Scientist: The target is a chromosome replication/partitioning protein from Borreliella: MSKKKSILKVNSRMPEQDFNYLINPNEIKASRKEEYDRLVIKLQHNLKAKKIYTIVERIKIFRKINKDKLYVEGGFKSFREFLYKFKFARTQIYKYIRLAVAIESGLIEEDYIISNGVQAAIDYIKTNKNMSISKLNEENLIKPLILRFKDKESYDFYKENIKFTEFFLQSIFLNDKDLIEKFKNKFNNQ

The starting binder is a nanobody: QVQLVESGGGLVQAGGSLRLACIASGRTFNLLSMAWFRQAPGKEREFVAAIDLVLDETYYGESVKGRFTISRDNAKNTVYLQMNRLKPEDTAVYFCAATQKDTDGLDLPGEYDFWGQGTQVTVSS

In silico complex, binder last:
Amino acid sequence: MSKKKSILKVNSRMPEQDFNYLINPNEIKASRKEEYDRLVIKLQHNLKAKKIYTIVERIKIFRKINKDKLYVEGGFKSFREFLYKFKFARTQIYKYIRLAVAIESGLIEEDYIISNGVQAAIDYIKTNKNMSISKLNEENLIKPLILRFKDKESYDFYKENIKFTEFFLQSIFLNDKDLIEKFKNKFNNQ
Amino acid sequence: QVQLVESGGGLVQAGGSLRLACIASGRTFNLLSMAWFRQAPGKEREFVAAIDLVLDETYYGESVKGRFTISRDNAKNTVYLQMNRLKPEDTAVYFCAATQKDTDGLDLPGEYDFWGQGTQVTVSS
Repeated sequence: MSKKKSILKVNSRMPEQDFNYLINPNEIKASRKEEYDRLVIKLQHNLKAKKIYTIVERIKIFRKINKDKLYVEGGFKSFREFLYKFKFARTQIYKYIRLAVAIESGLIEEDYIISNGVQAAIDYIKTNKNMSISKLNEENLIKPLILRFKDKESYDFYKENIKFTEFFLQSIFLNDKDLIEKFKNKFNNQ
Repeated sequence: QVQLVESGGGLVQAGGSLRLACIASGRTFNLLSMAWFRQAPGKEREFVAAIDLVLDETYYGESVKGRFTISRDNAKNTVYLQMNRLKPEDTAVYFCAATQKDTDGLDLPGEYDFWGQGTQVTVSS
């Protein structure tokens, strides 16, 4: 017995005039095509290189192609169709789009994604999505702190002991002000 | 775990407009798509429109394309169906549906996990 097949055709909701600003339409369309081609090439290079140093760049590229509907320049009627043709896993790209939107709205910093990875970032925004915008409206939001280390050994220690590191820094601040002042004075006298 | 409540149904003259709303509550973070279906007496449930909540992509049944618009309110878990140039053939109970599944079958009722109770739309000639 055959499974019922979807007959859904992909449609763009954007009117044709969304690509027509008050300037030369042919020039704008050619510029969008060149932008699309460049972004697709970047996606294919990142796939082949199998490097993560551009994960935020990858997130932003997928967001731009989706948000600006650049996939039309590749002949696709939807972003889903674009993902299917290039064999991008839709579940993974959903995470990328959610992270891109969170970056744009200020719910998460790019450095958090770099430091903690995609899944940790998704878990973070899921936990913090219920915070009221009125509670977060310019202030009182405690953003993640990003620290850069130049010493590999200390970096490895703190990275392997992230929860301890958080507890340690908070505990010293609350309970050992003398130690803070000692090293603050040393820093200031560098 | 997800509850859907429709509103905005009623009686309207042919050629008129109506806007339906569907409010989702509960564990809505994992929702991937929401849709509207409709059912006239004695007929099968018909696909009306769907929206991919992550990608902001919209899909329409052939009979409503160009007349109906599905949209969402990003600040609230609410999806709307703006129905313009209504015809007597649009008379039906309209159901809101939602799914947490990553599916290609956005027009298939069986792909949707959560359903509202429905709201009646009646279009008089």

Numbering runs sequentially along each chain, with no antibody scheme. What is the site like?

Colleague: It is mostly helical. The target presents a hydrophobic patch of F79, Y94 and I97, flanked by basic R80, R90, R98 and K126. The nanobody also reaches the target's N-terminal stretch. Every structure and change in binding here is computed, not measured. Each candidate is compared with the reference, the best design so far.

Scientist: The first candidate is E57→D + D107→N + G110→E. In CDR2, E57 hydrogen-bonds to the backbone of target F79 and R80. In CDR3, D107 hydrogen-bonds to target S6 and I7, while G110 has no steady partner. Is affinity gained or lost?

Colleague: Predicted affinity drops sharply. No reliable pose emerges, so the contacts cannot tell us which substitution is responsible.

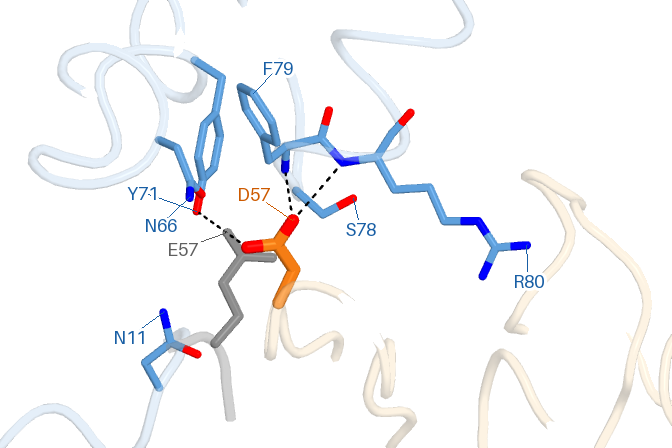
E57→D near target S78, F79 and R80, with the old side chain gray, the new one orange and target residues blue. Only one of the repeated predictions is pictured each time, with dashes for its possible hydrogen bonds; the description keeps to bonds found in a majority of the models.

Scientist: Take E57→P + D104→E + D107→Y, where CDR3's D104 forms a salt bridge with target R90. True or false: binding changes very little.

Colleague: False; modelled binding deteriorates greatly, and the pose is uncertain. Proline and tyrosine both lack the carboxylate they replace, which may cost hydrogen bonds.

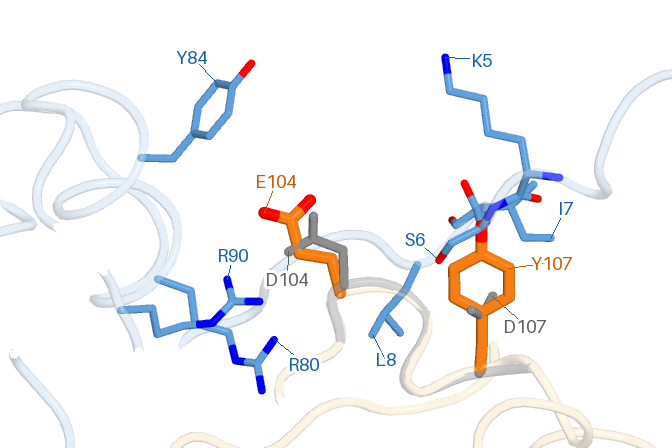
D104→E and D107→Y laid onto the reference pose, near target S6, I7, L8 and R90.

Scientist: CDR2's L55 rests against target F79, Y94 and I97, and CDR3's L108 against target K4. Is L55→N + D107→Y + L108→F a stronger binder?

Colleague: No, it is predicted to be far weaker, with no dependable placement. A polar amide probably suits that hydrophobic patch poorly, though D107 changes too.

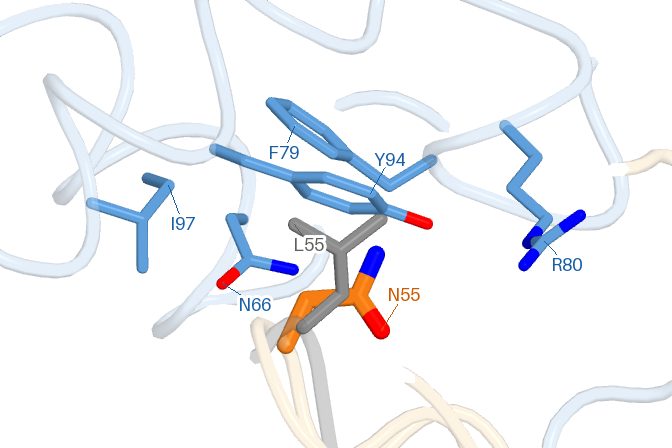
L55→N laid onto the reference pose, near target F79, Y94 and I97.

Scientist: What about T58→D + D104→Q? CDR2's T58 touches target R13, and D104 pairs with target R90. Does affinity rise or fall?

Colleague: Neither; computed affinity is about conserved. The pose shifts, D58 has no stable contact, Q104 only grazes target R80 and R90, and binder D102 loses its hydrogen bond to target T91. The D104 salt bridge seems dispensable here.

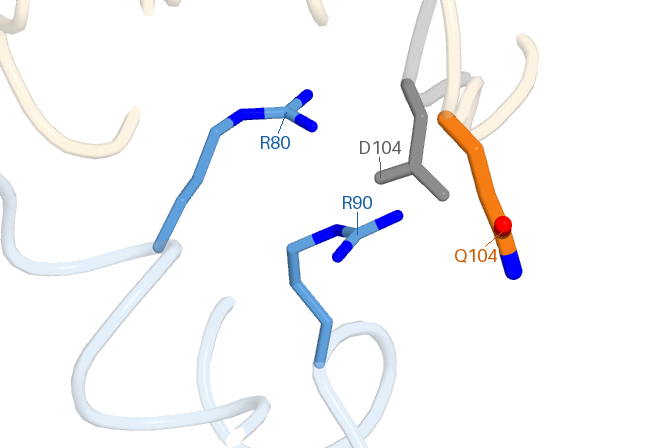
D104→Q beside target R80 and R90.

Scientist: CDR3's D102 lies against target Y94, pairs with R90 and hydrogen-bonds to T91. True or false: D102→W + L108→E makes little difference.

Colleague: True, in the prediction. W102 gives up the polar bonds but lies against target R80, R90 and Y94, while E108 lets go of target K4. The broad indole ring may recover in packing what it loses in charge pairing.

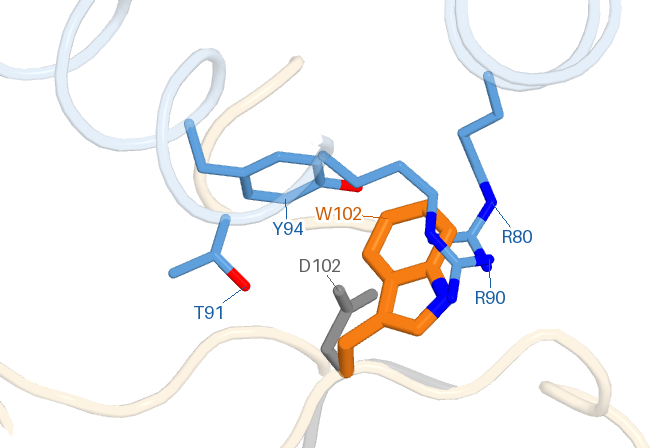
D102→W among target R80, R90, T91 and Y94.

Scientist: CDR1's N30 just brushes target R98 and K126, and L55 covers the hydrophobic patch. Does N30→G + L55→G bind more strongly?

Colleague: No, much more weakly according to the prediction, which finds no convincing pose. Glycine would leave the patch uncovered, and both substitutions could loosen their loops.

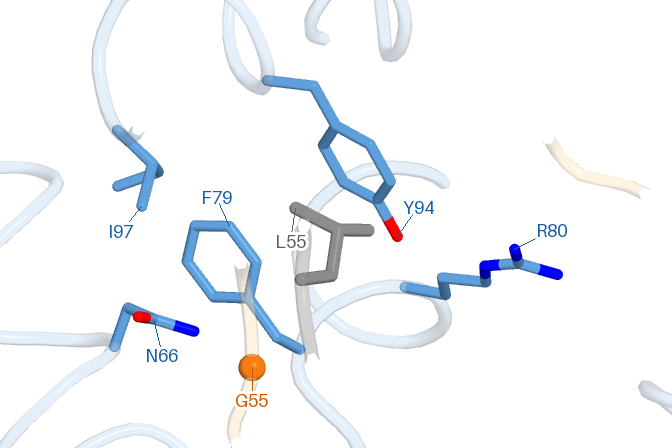
L55→G near target F79, Y94 and I97.

Scientist: In CDR3, L106 touches target L8 and R80, beside D107 and its bonds to the N-terminal stretch. Does L106→V + D107→Q gain or lose affinity?

Colleague: It is expected to lose a great deal, and its placement is unresolved. Valine's shorter reach or the missing charge could be responsible.

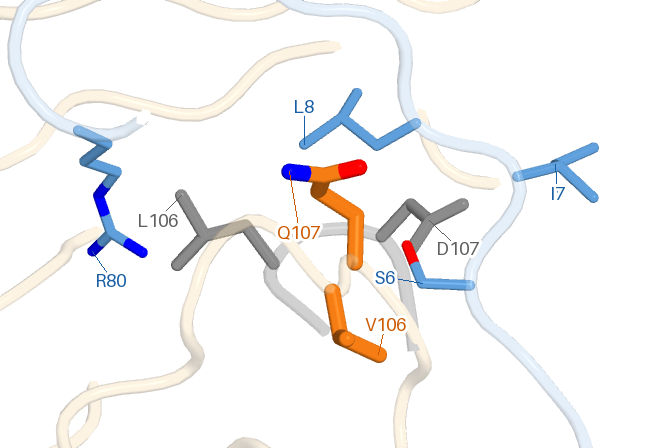
L106→V and D107→Q laid onto the reference pose, near target S6, I7, L8 and R80.

Scientist: T103→W + D104→Y + L106→Q also changes CDR3. T103 hydrogen-bonds through its backbone to target R80, between target-facing D102 and D104. True or false: binding stays much the same.

Colleague: False; predicted binding is far worse, without a trustworthy pose. Since D104→Q is tolerated, lost charge alone is an unlikely explanation. Adjacent bulky rings may crowd the loop, or the leucine may be missed.

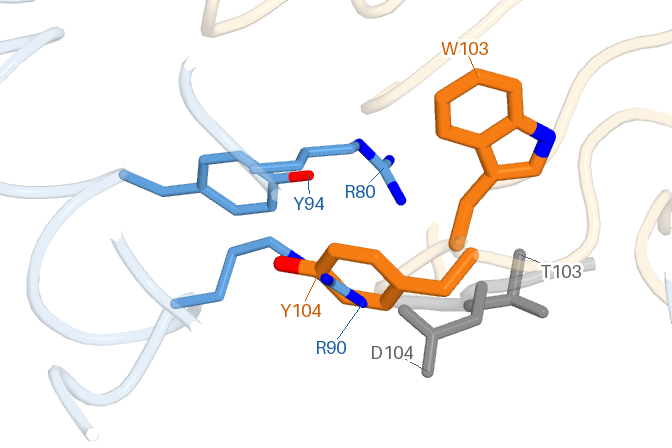
T103→W and D104→Y laid onto the reference pose, near target R80, R90 and Y94.

Scientist: CDR2's D52 forms a salt bridge with target R80 and a hydrogen bond with Y94. Is D52→S + L106→F + D107→N stronger?

Colleague: No, it is modelled as weaker. S52 hardly reaches target R80, F106 keeps R80 but loses L8, and N107 has no lasting contact. In the shifted pose, binder D104 pairs with target R80, and binder D102 bonds to target Y94 instead of T91. These apparently fail to make up for the losses.

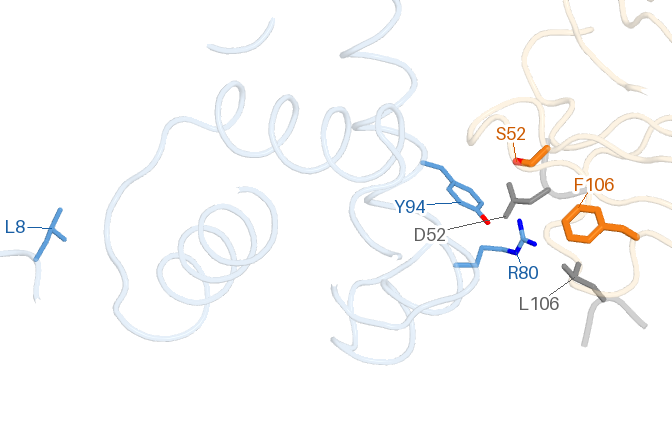
D52→S and L106→F near target L8, R80 and Y94.

Scientist: CDR1's L32 leans on target Y94, as L55 does. Which way does affinity go with L32→S + L55→K?

Colleague: Far down, by prediction, and no pose is well supported. Lysine would put a positive charge on a hydrophobic patch bordered by arginines, a plausible problem, though its effect is not isolated.

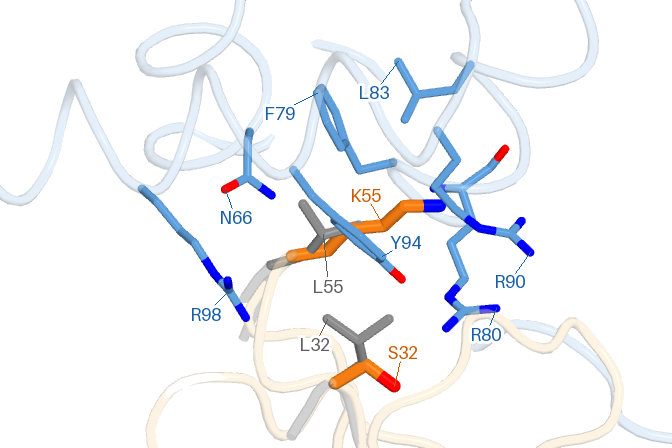
L32→S and L55→K laid onto the reference pose, near target F79, R80, Y94 and R98.

Scientist: D52→I + D102→R + L106→I replaces residues that contact target R80 and R90. True or false: binding barely moves.

Colleague: False; computed binding deteriorates severely, leaving the pose in doubt. Isoleucine cannot reproduce D52's polar bonds, and R102 would probably repel target R90.

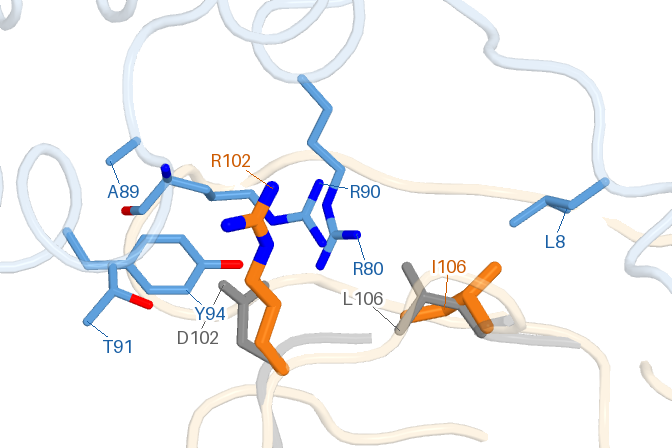
D102→R and L106→I laid onto the reference pose, near target R80, R90 and Y94.

Scientist: CDR1's F29 nestles against target R98, I125, K126 and K129. Is F29→Y + L55→W + T58→W a stronger binder?

Colleague: No, the prediction is far weaker, with no credible pose. Every side chain grows, so crowding is possible. Being hydrophobic may not be enough at binder position 55.

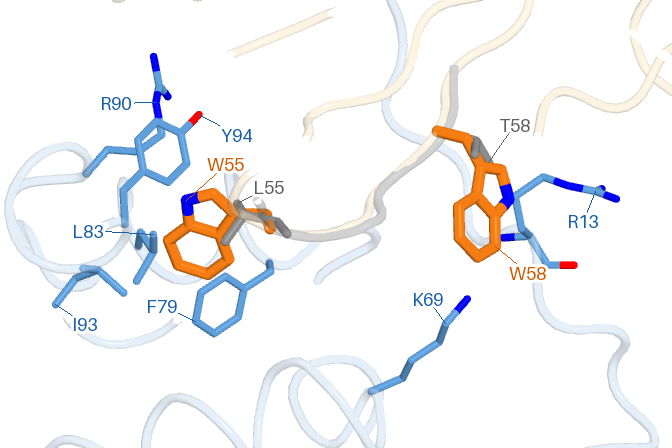
L55→W and T58→W laid onto the reference pose, near target R13, F79 and Y94.

Scientist: Consider N30→D + L32→N + E57→D. N30 skims target R98 and K126, L32 touches Y94, and E57 bonds to the F79 and R80 backbone. Is affinity gained or lost?

Colleague: It gains predicted affinity and becomes the reference. D30 forms a salt bridge with target K126. N32 stays against target Y94 and adds a hydrogen bond to R98. D57 keeps the backbone bonds, and binder L55 now also touches target R90. The CDR1 pair plausibly complements the basic rim, though credit cannot be divided. Evidently E57→D need not be harmful, despite the first candidate.

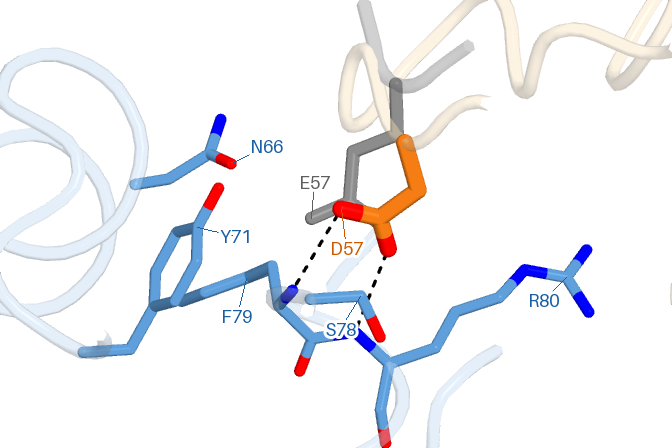
E57→D near target S78, F79 and R80.

Scientist: In this reference, CDR2's Y59 rests on target R80, and L108 has no steady partner. True or false: Y59→F + L108→V changes little.

Colleague: False; predicted binding improves, and both substitutions are carried forward. F59 contacts target S78 as well as R80, and binder D102 gains a hydrogen bond to the backbone of target T91. Dropping the hydroxyl may let the ring settle closer. V108 still makes no stable contact, so any contribution from it is unexplained.

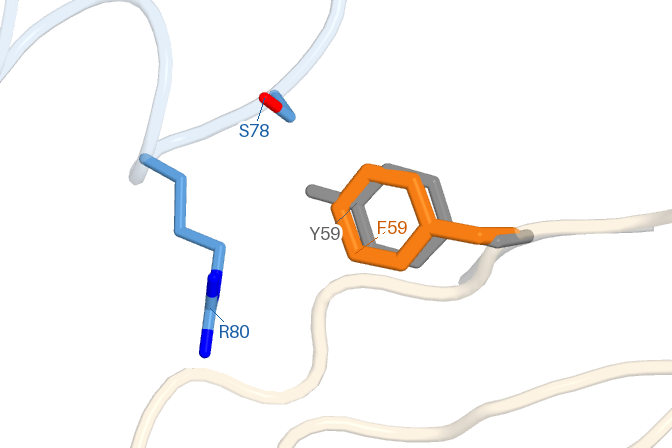
Y59→F beside target S78 and R80.

Scientist: D57 now sits against target S78, F79 and R80, bonding to the backbone there, and L106 touches R80. Is D57→S + L106→F stronger?

Colleague: No, it is predicted to be far weaker. S57 loses its hold, while F106 still touches target R80. The pose shifts: binder D102 and D104 pair with target R80, but binder N32 leaves target Y94 and binder F59 leaves R80. A carboxylate accepting backbone hydrogen bonds probably anchors CDR2, although F106 may share the blame.

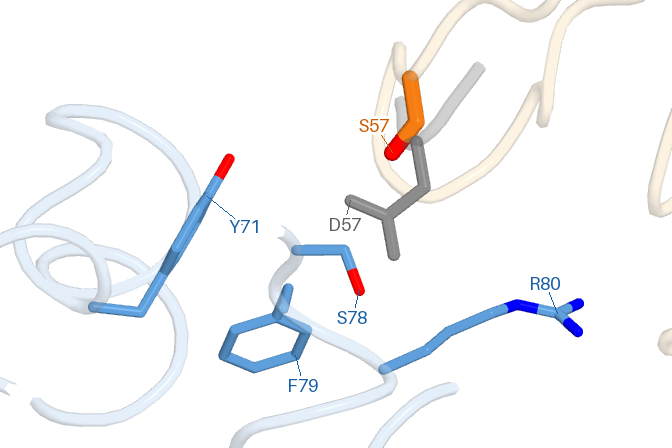
D57→S near target S78, F79 and R80.

Scientist: With D30 paired to target K126, N32 bonded to R98 and D57 on the backbone, does D30→G + N32→L + D57→E gain or lose affinity?

Colleague: It loses affinity in the prediction. G30 forfeits the salt bridge, and L32 keeps target Y94 but loses the R98 bond. E57 retains the backbone bonds and adds one to target Y71, yet binder L55 leaves target R90 and binder D102 loses its bond to the T91 backbone. This supports the value of the polar CDR1 pair, without separating it from position 57.

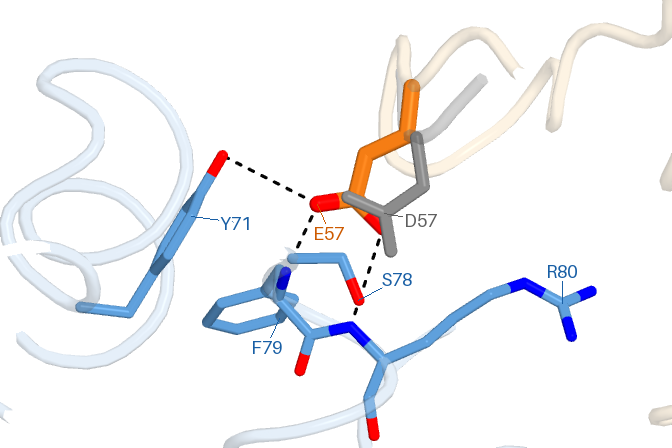
D57→E near target Y71, S78, F79 and R80.

Scientist: Which design is best overall?

Colleague: The one carrying N30→D + L32→N + E57→D + Y59→F + L108→V. It has a confidently modelled interface and is predicted to bind far better than the start: QVQLVESGGGLVQAGGSLRLACIASGRTFDLNSMAWFRQAPGKEREFVAAIDLVLDDTFYGESVKGRFTISRDNAKNTVYLQMNRLKPEDTAVYFCAATQKDTDGLDVPGEYDFWGQGTQVTVSS

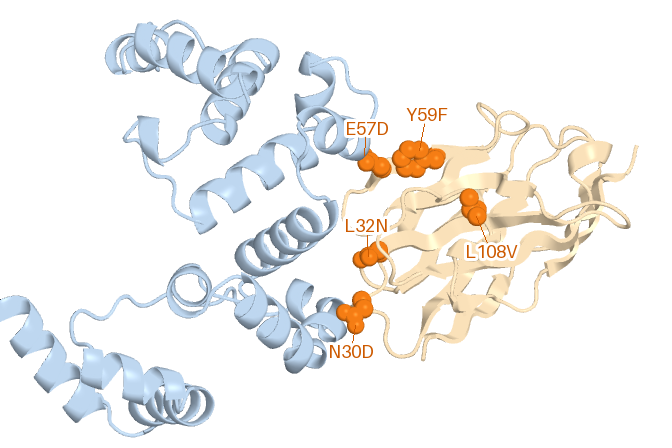
The final complex, with the target pale blue, the binder pale orange and side chains that differ from the start as orange spheres.

Scientist: What does this target want from a binder?

Colleague: The predictions favor a hydrophobic core surrounded by acidic and polar groups. Binder V54 and L55 cover the patch around target Y94, while F29 lies against target R98 and I125, and F59 against S78 and R80. Around them, binder D30 pairs with target K126, N32 bonds to R98, D52 pairs with R80, and D57 holds the F79 and R80 backbone. Binder D102 and D104 face target R90, although tryptophan and glutamine, respectively, are tolerated there in the starting design.

The predictions disfavor replacing L55, removing the carboxylate at 52 or 57, and putting positive charges near the target's arginines. Candidates altering L106 or D107 also all fare worse, even though D107 has no steady contact in the final model. Because every substitution comes with others, these preferences are inferred from combinations.